Shaping a minibinder against a PRC-barrel protein

The target was a PRC-barrel domain-containing protein from Enterococcaceae, or possibly one domain of it: MKKIDFLSFSNQLVELYSKNIDEYSDESFSLGYIIKDLDSFVLFMSISEVGTLDSIQIRSKKYISKIVKNTEYTKMYDFFVTYTKKNEIFDGFSLKSSINLEEIETIENILSSSLMLKRTVSIITSEDGSILTGKIVLLDANNIVISLLNYESISIDNKESINLNSIICIDIVSVENFLYDKYIEAKSIE

The starting binder was a helical, 64-residue minibinder: MTKSELFEEFLKTMTEERIKRIEQIAEDISEIAGGSEAFAEKKLERLIGKNFQKYVREVRKKEQ

Computed backbone of the complex, before any changes:
Amino acid sequence: MKKIDFLSFSNQLVELYSKNIDEYSDESFSLGYIIKDLDSFVLFMSISEVGTLDSIQIRSKKYISKIVKNTEYTKMYDFFVTYTKKNEIFDGFSLKSSINLEEIETIENILSSSLMLKRTVSIITSEDGSILTGKIVLLDANNIVISLLNYESISIDNKESINLNSIICIDIVSVENFLYDKYIEAKSIE
Amino acid sequence: MTKSELFEEFLKTMTEERIKRIEQIAEDISEIAGGSEAFAEKKLERLIGKNFQKYVREVRKKEQ
């Protein structure tokens, strides 16, 4: 298997394929930009189906199967992104204002800041392929402990421990989790 | 159990009261986002899907 040169994809919209996603359903990929190499992970800016910023995430290199560029699909989405940026709607929820990309040098940096800032994150694990959404409450060298969001009551209760080696992807900031945070804030004022 | 069989069992747990509660959450989130009726429908599908994922995880834990 060829080693992936992640720097060769900088400043280009790519289709990023995950090993586990290819196994479970219709062929799918994450559309976005690789913006930093964090050794065992990459920092990835995910683009929505309408050409807007969807999330800023870290993705494990171990679970990336291939990266594709210059497809008809990426060309169409280059146009969408150009349009949304020109019209100042690319980052309509201001996700970039909640994270300092320049200060991220390691995965330990971004995970520790996410704990301290009490970010609502989403973790995809290879152990069962599920998405675990909530707040990080403990970090150590091998594990993340996350206090899970209950999607029926929008409350935090159960805790799960996740081994760092099993992580496929973490959404550090996302439109979806931003809206959950706003919903919880609104309910707490009532 | 297969994923399809698990989904059928999950649906048996989705009482009218549970569905209404999830629908209200989807509508409230859509209102916050300034979203359309179509946005609210997509959010409802998303929340049901996440509840199903939770159901599957809980069933598999009991099997261990």

The target's site combined a helix bearing Glu176, Leu179, Tyr180 and Tyr183, a loop bearing Tyr151 and Glu152, and strands bearing Ser130, Leu132 and Glu160. The binder's second helix laid nonpolar side chains against the target helix, while its third reached the loop and strands and paired positive charges with acidic residues.

All structures and binding effects here were predicted by computer, and none was measured. Each variant made swaps in the parent sequence, meaning the best binder so far, and replaced it only if predicted to bind better.

The first variant put asparagine in place of Lys42, which formed a salt bridge with target Glu49, and arginine in place of Asn51, which touched target Tyr151. With these swaps, predicted binding declined sharply. Asn42 had no steady partner, and Arg51 paired with target Glu152 while binder Arg21 lost that pairing, suggesting that the arginines competed.

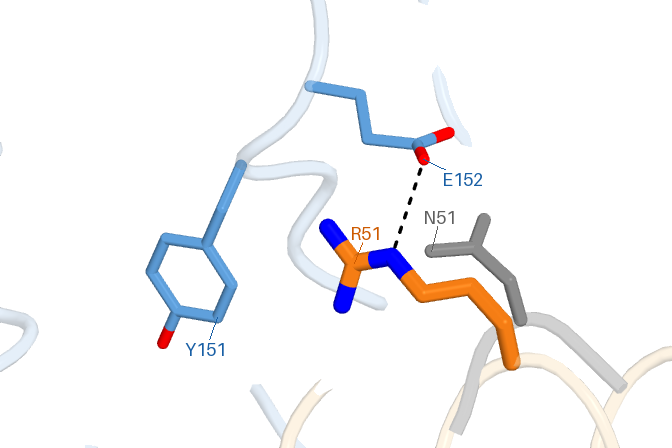
Arginine (orange) in place of Asn51 (gray), with target Tyr151 and Glu152 (blue). In every panel, a dashed line is a polar contact in that particular model; only those that persist from model to model count as bonds in the text.

Leucine went in place of Ala33, which touched target Leu179, and alanine in place of Lys42, the partner of target Glu49. The swaps greatly weakened modelled binding. Leu33 added target Phe93, but the salt bridge vanished and binder Ile32 left target Lys182, losses that may have outweighed the gain.

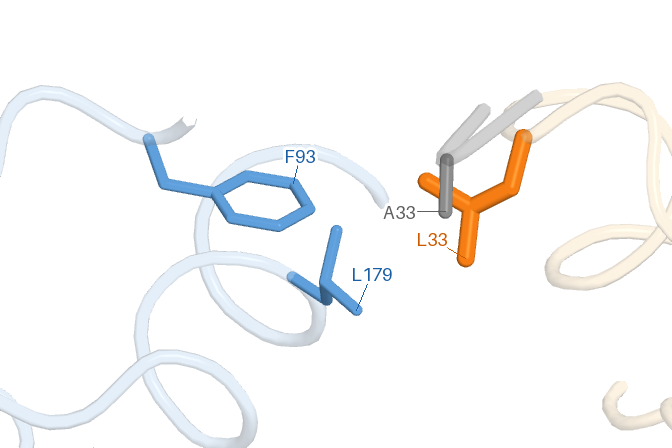
Leucine in place of Ala33, with target Phe93 and Leu179.

Arginine went in place of Ile22, which rested against target Glu152. The computed verdict was a severely impaired binder. The complex could not be modelled reliably, so contacts offered no explanation.

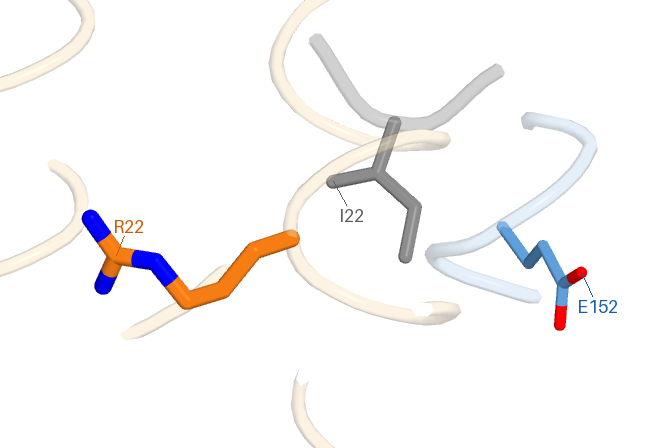
Arginine in place of Ile22, overlaid on the parent's pose, with target Glu152.

Next came arginine in place of Lys3, which had no steady target contact, and glutamine in place of Lys54, which grazed target Asn150. When these entered the parent sequence, predicted binding improved, and both were kept. Gln54 settled against Asn150 and hydrogen-bonded to the backbone of target Tyr151, while binder Asn51 bonded to the backbone of target Tyr151 and Glu152. Amides suit exposed loop backbone, which probably explained the gain, although neither swap was tested alone.

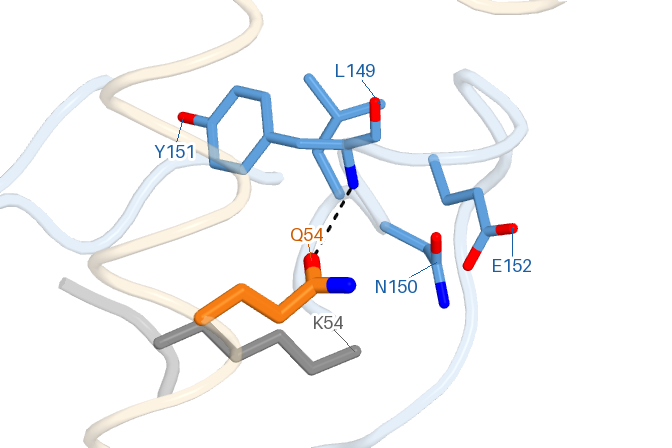
Glutamine in place of Lys54, with target Leu149 through Glu152.

Valine went in place of Ile29, which contacted target Leu179, Tyr180 and Tyr183, and tyrosine in place of Arg57, which engaged target Ser130 and Leu132. The pair greatly weakened predicted binding. Tyr57 traded the Ser130 hydrogen bond for one to target Glu160, Val29 lost Tyr180, and binder Gln54 lost its backbone bond. Poorer packing and loop bonding may both have contributed.

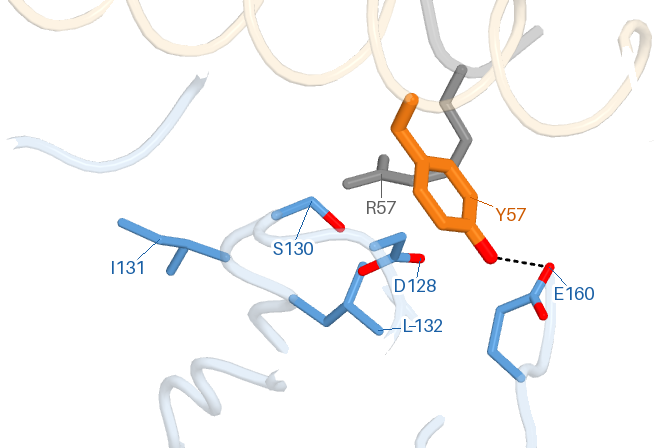
Tyrosine in place of Arg57, with target Ser130, Leu132 and Glu160.

Phenylalanine went in place of Ile29, on that same nonpolar patch, and isoleucine in place of Asn51, which bonded to the target loop. The prediction was a much poorer binder. Phe29 reached target Glu176 but left Tyr183, perhaps because the ring fitted badly. Ile51 still touched the loop, but its hydrocarbon side chain could not form hydrogen bonds.

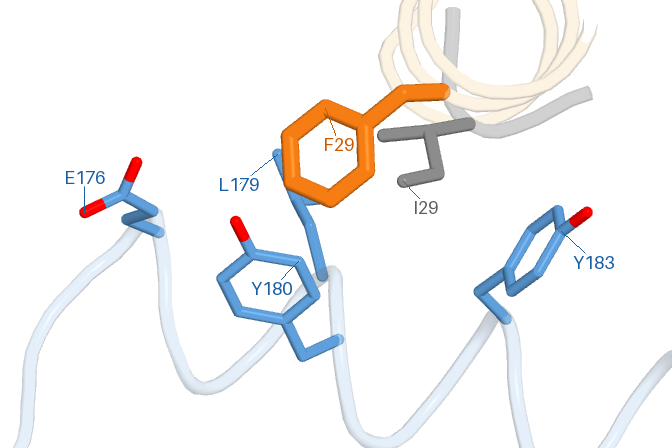
Phenylalanine in place of Ile29, with target Glu176, Leu179, Tyr180 and Tyr183.

Another variant had valine in place of Arg57, beside target Ser130 and Leu132, and aspartate in place of Lys61, the partner of target Glu160. With both introduced, computed binding fell steeply. Val57 only brushed Ser130, Asp61 had no steady contact, and binder Asn51 and Gln54 lost their backbone bonds. This acidic region probably preferred long, positive side chains.

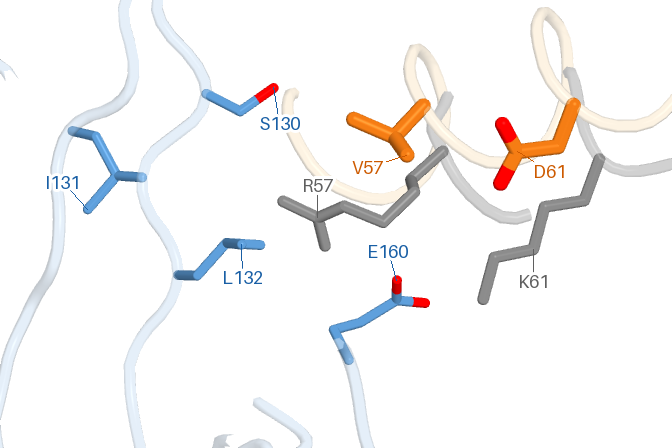
Valine in place of Arg57 and aspartate in place of Lys61, with target Ser130, Leu132 and Glu160.

Arginine went in place of Lys50, which lay against target Tyr151. This single swap strengthened predicted binding and was carried forward. Arg50 kept Tyr151 and formed a salt bridge with target Glu176, which binder Lys43 gave up. Its longer reach and broad charged group seemingly served ring and acid together.

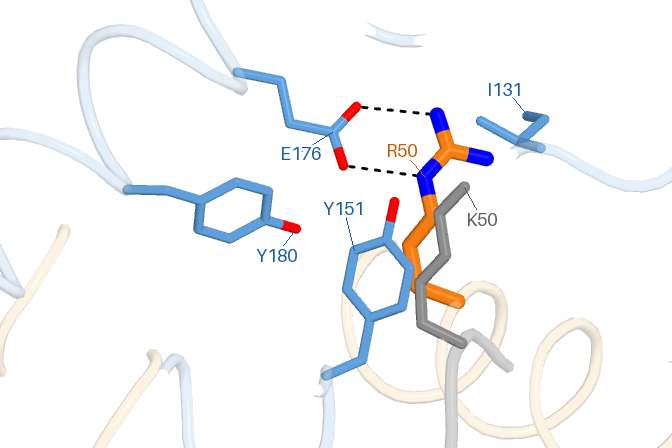
Arginine in place of Lys50, with target Tyr151 and Glu176.

Arginine went in place of Gln53, which grazed target Ile131, and tyrosine in place of Arg60, which grazed target Asp128. The modelled result was a badly impaired binder. Arg53 pressed against Ile131 and Tyr60 found no steady partner. Binder Asn51 and Gln54 both lost bonding to the loop backbone, a plausible cause.

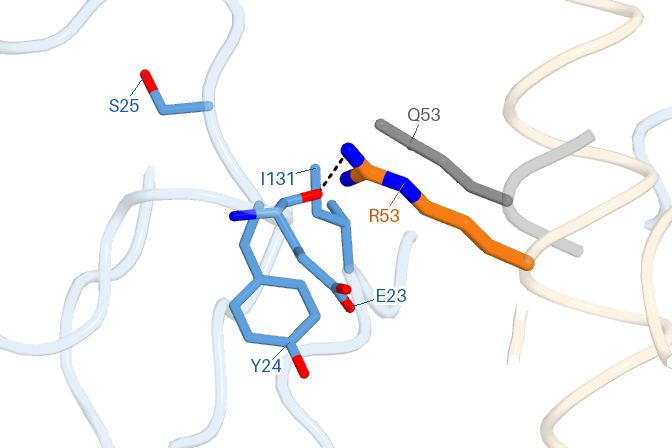
Arginine in place of Gln53, with target Tyr24 and Ile131.

Arginine in place of Gln53, near target Ile131, was then combined with valine in place of Ile29, on the target's nonpolar patch. With this combination, predicted binding dropped sharply. No trustworthy arrangement of the complex emerged, leaving the cause unresolved.

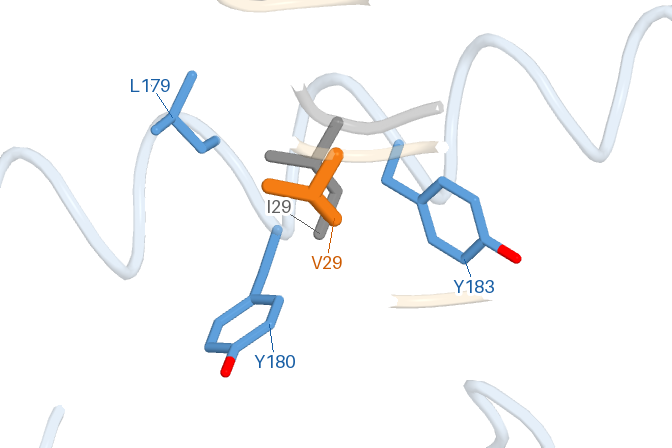
Valine in place of Ile29, with target Leu179, Tyr180 and Tyr183.

Isoleucine went in place of Leu47, which touched target Tyr180, and aspartate in place of the loop-bonding Asn51. These swaps greatly weakened computed binding. Ile47 shifted to target Tyr151, while Asp51 lost the backbone bonds and sat near target Glu152, where like charges probably repelled.

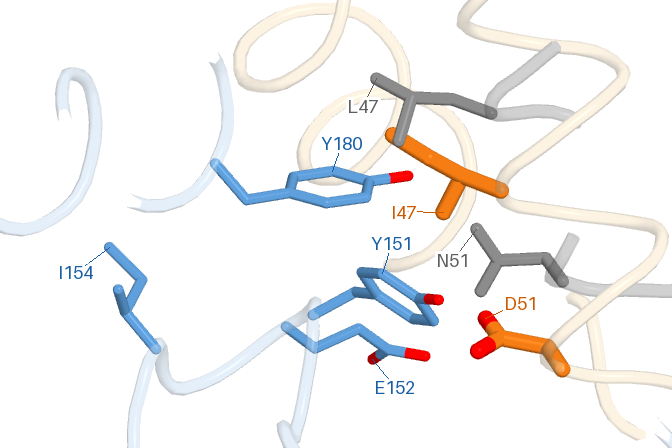
Aspartate in place of Asn51 and isoleucine in place of Leu47, with target Tyr151, Glu152 and Tyr180.

Valine went in place of Asn51, again at the target loop, and methionine in place of Gln53, which skimmed target Ile131. The predicted verdict was a far weaker binder. Met53 made no steady contact, and Val51 touched the loop without hydrogen bonds, suggesting that packing could not substitute for the amide.

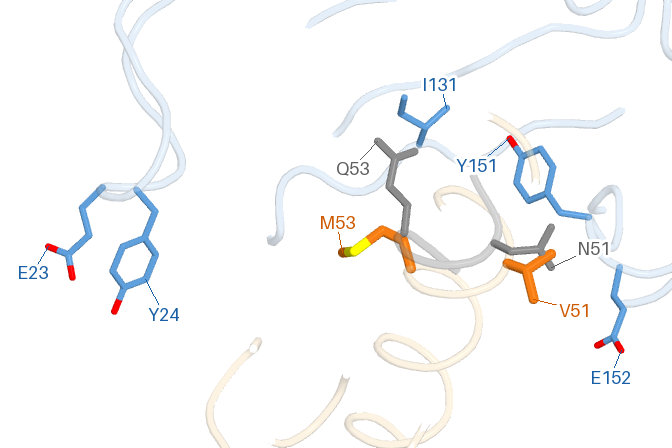
Valine in place of Asn51 and methionine in place of Gln53, with target Ile131, Tyr151 and Glu152.

Valine went in place of Arg21, paired with target Glu152, and arginine in place of Lys42, paired with target Glu49. When these were introduced, modelled binding declined. Each new side chain only brushed the former partner, so positive charge alone apparently did not secure the bridge at position 42.

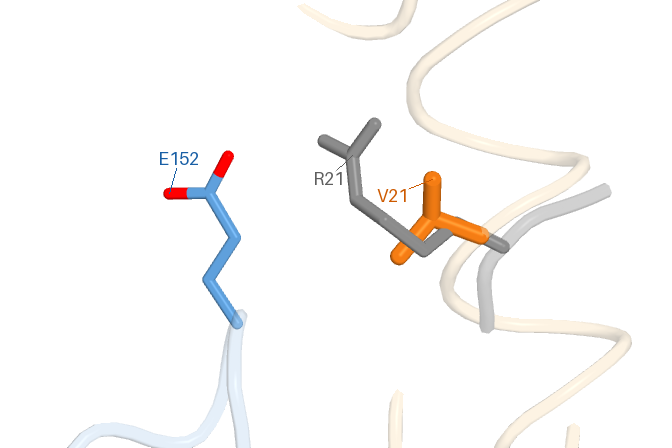
Valine in place of Arg21, with target Glu152.

Lysine went in place of Arg46 and glycine in place of Arg50, both partners of target Glu176. The swaps weakened predicted binding. Lys46 kept its bridge, but Gly50 had none and scarcely reached target Tyr151. The missing side chain, or glycine's tendency to loosen helices, may have been responsible.

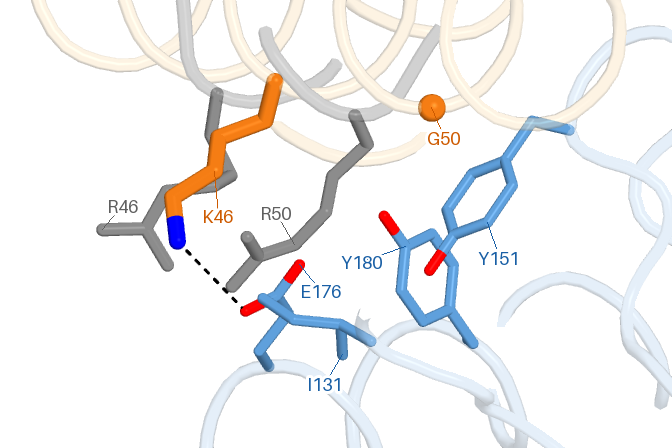
Glycine in place of Arg50 and lysine in place of Arg46, with target Tyr151 and Glu176.

Tyrosine went in place of Ile25, which touched target Ile154 and Tyr183, and leucine in place of Ile32, which touched target Lys182 and Tyr183. The computed verdict was an impaired binder. Tyr25 added backbone bonds to target Glu152 and Ser153, while Leu32 lost Lys182. These mixed changes did not clearly explain the decline.

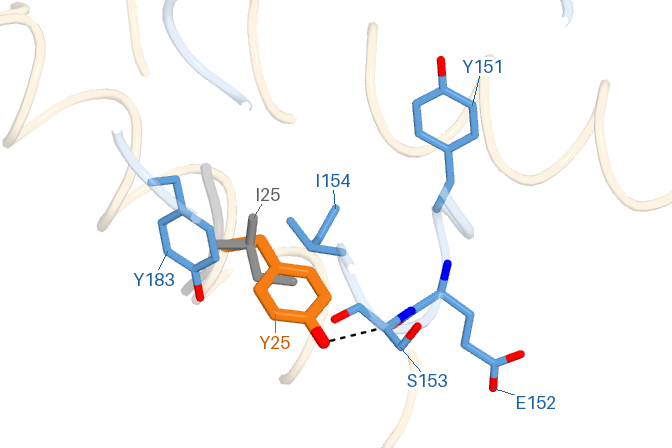
Tyrosine in place of Ile25, with target Glu152, Ser153, Ile154 and Tyr183.

Lysine went in place of Arg21, bridged to target Glu152, and leucine in place of Arg46, bridged to target Glu176. With these in the parent sequence, predicted binding improved, and both were kept. Both bridges disappeared, but Leu46 still lay against Glu176, and binder Gln53 settled onto target Ile131. Less crowding of positive charge near binder Arg50 possibly helped, though neither swap was isolated.

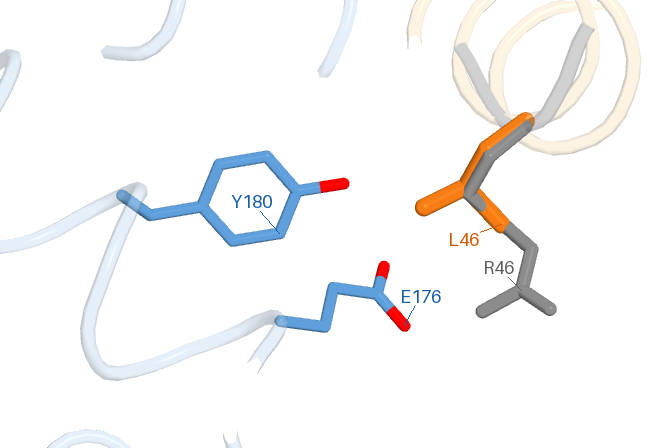
Leucine in place of Arg46, with target Glu176 and Tyr180.

Alanine went in place of Glu8 and arginine in place of Ile22, where the parent sequence had no steady target contacts. The swaps greatly weakened predicted binding. The binder could not be placed reliably, as with Arg22 alone, hinting that Ile22 supported the binder's own fold.

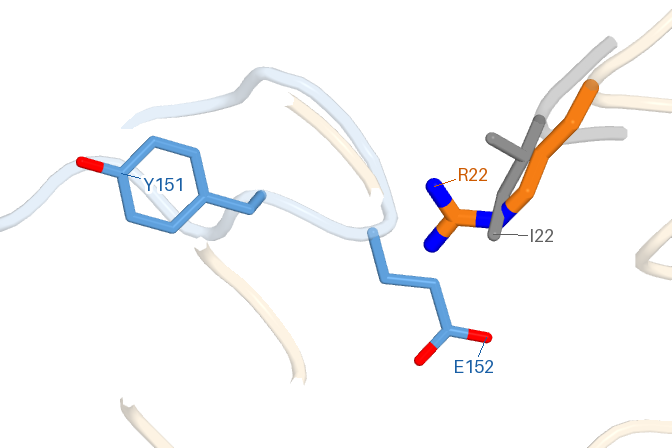
Arginine in place of Ile22, overlaid on the parent's pose, with target Tyr151 and Glu152.

The best design carried Arg3, Lys21, Leu46, Arg50 and Gln54, had a confidently modelled interface, and was predicted to bind far better than the start: MTRSELFEEFLKTMTEERIKKIEQIAEDISEIAGGSEAFAEKKLELLIGRNFQQYVREVRKKEQ

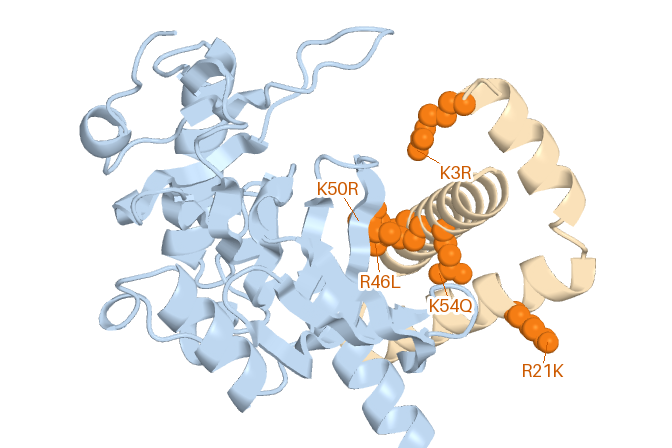
The final complex, with the target pale blue, the binder pale orange and changed side chains as orange spheres.

Against the target helix, the predictions favored nonpolar binder residues of well-matched size: Ile25, Ile29, Ile32, Ala33, Phe39, Leu46 and Leu47. Against the loop backbone, they favored the neutral amides Asn51 and Gln54. They also favored well-placed positive charges, with binder Arg50 spanning target Tyr151 and Glu176, binder Lys42 meeting target Glu49, and binder Arg57 and Lys61 facing the acidic region around target Glu160.

The predictions argued against arginine at binder position 22. With less certainty, because the swaps came in pairs, they also argued against resizing Ile29, replacing Asn51 with a charged or nonpolar residue, and giving up Lys42, Arg50 or Arg57.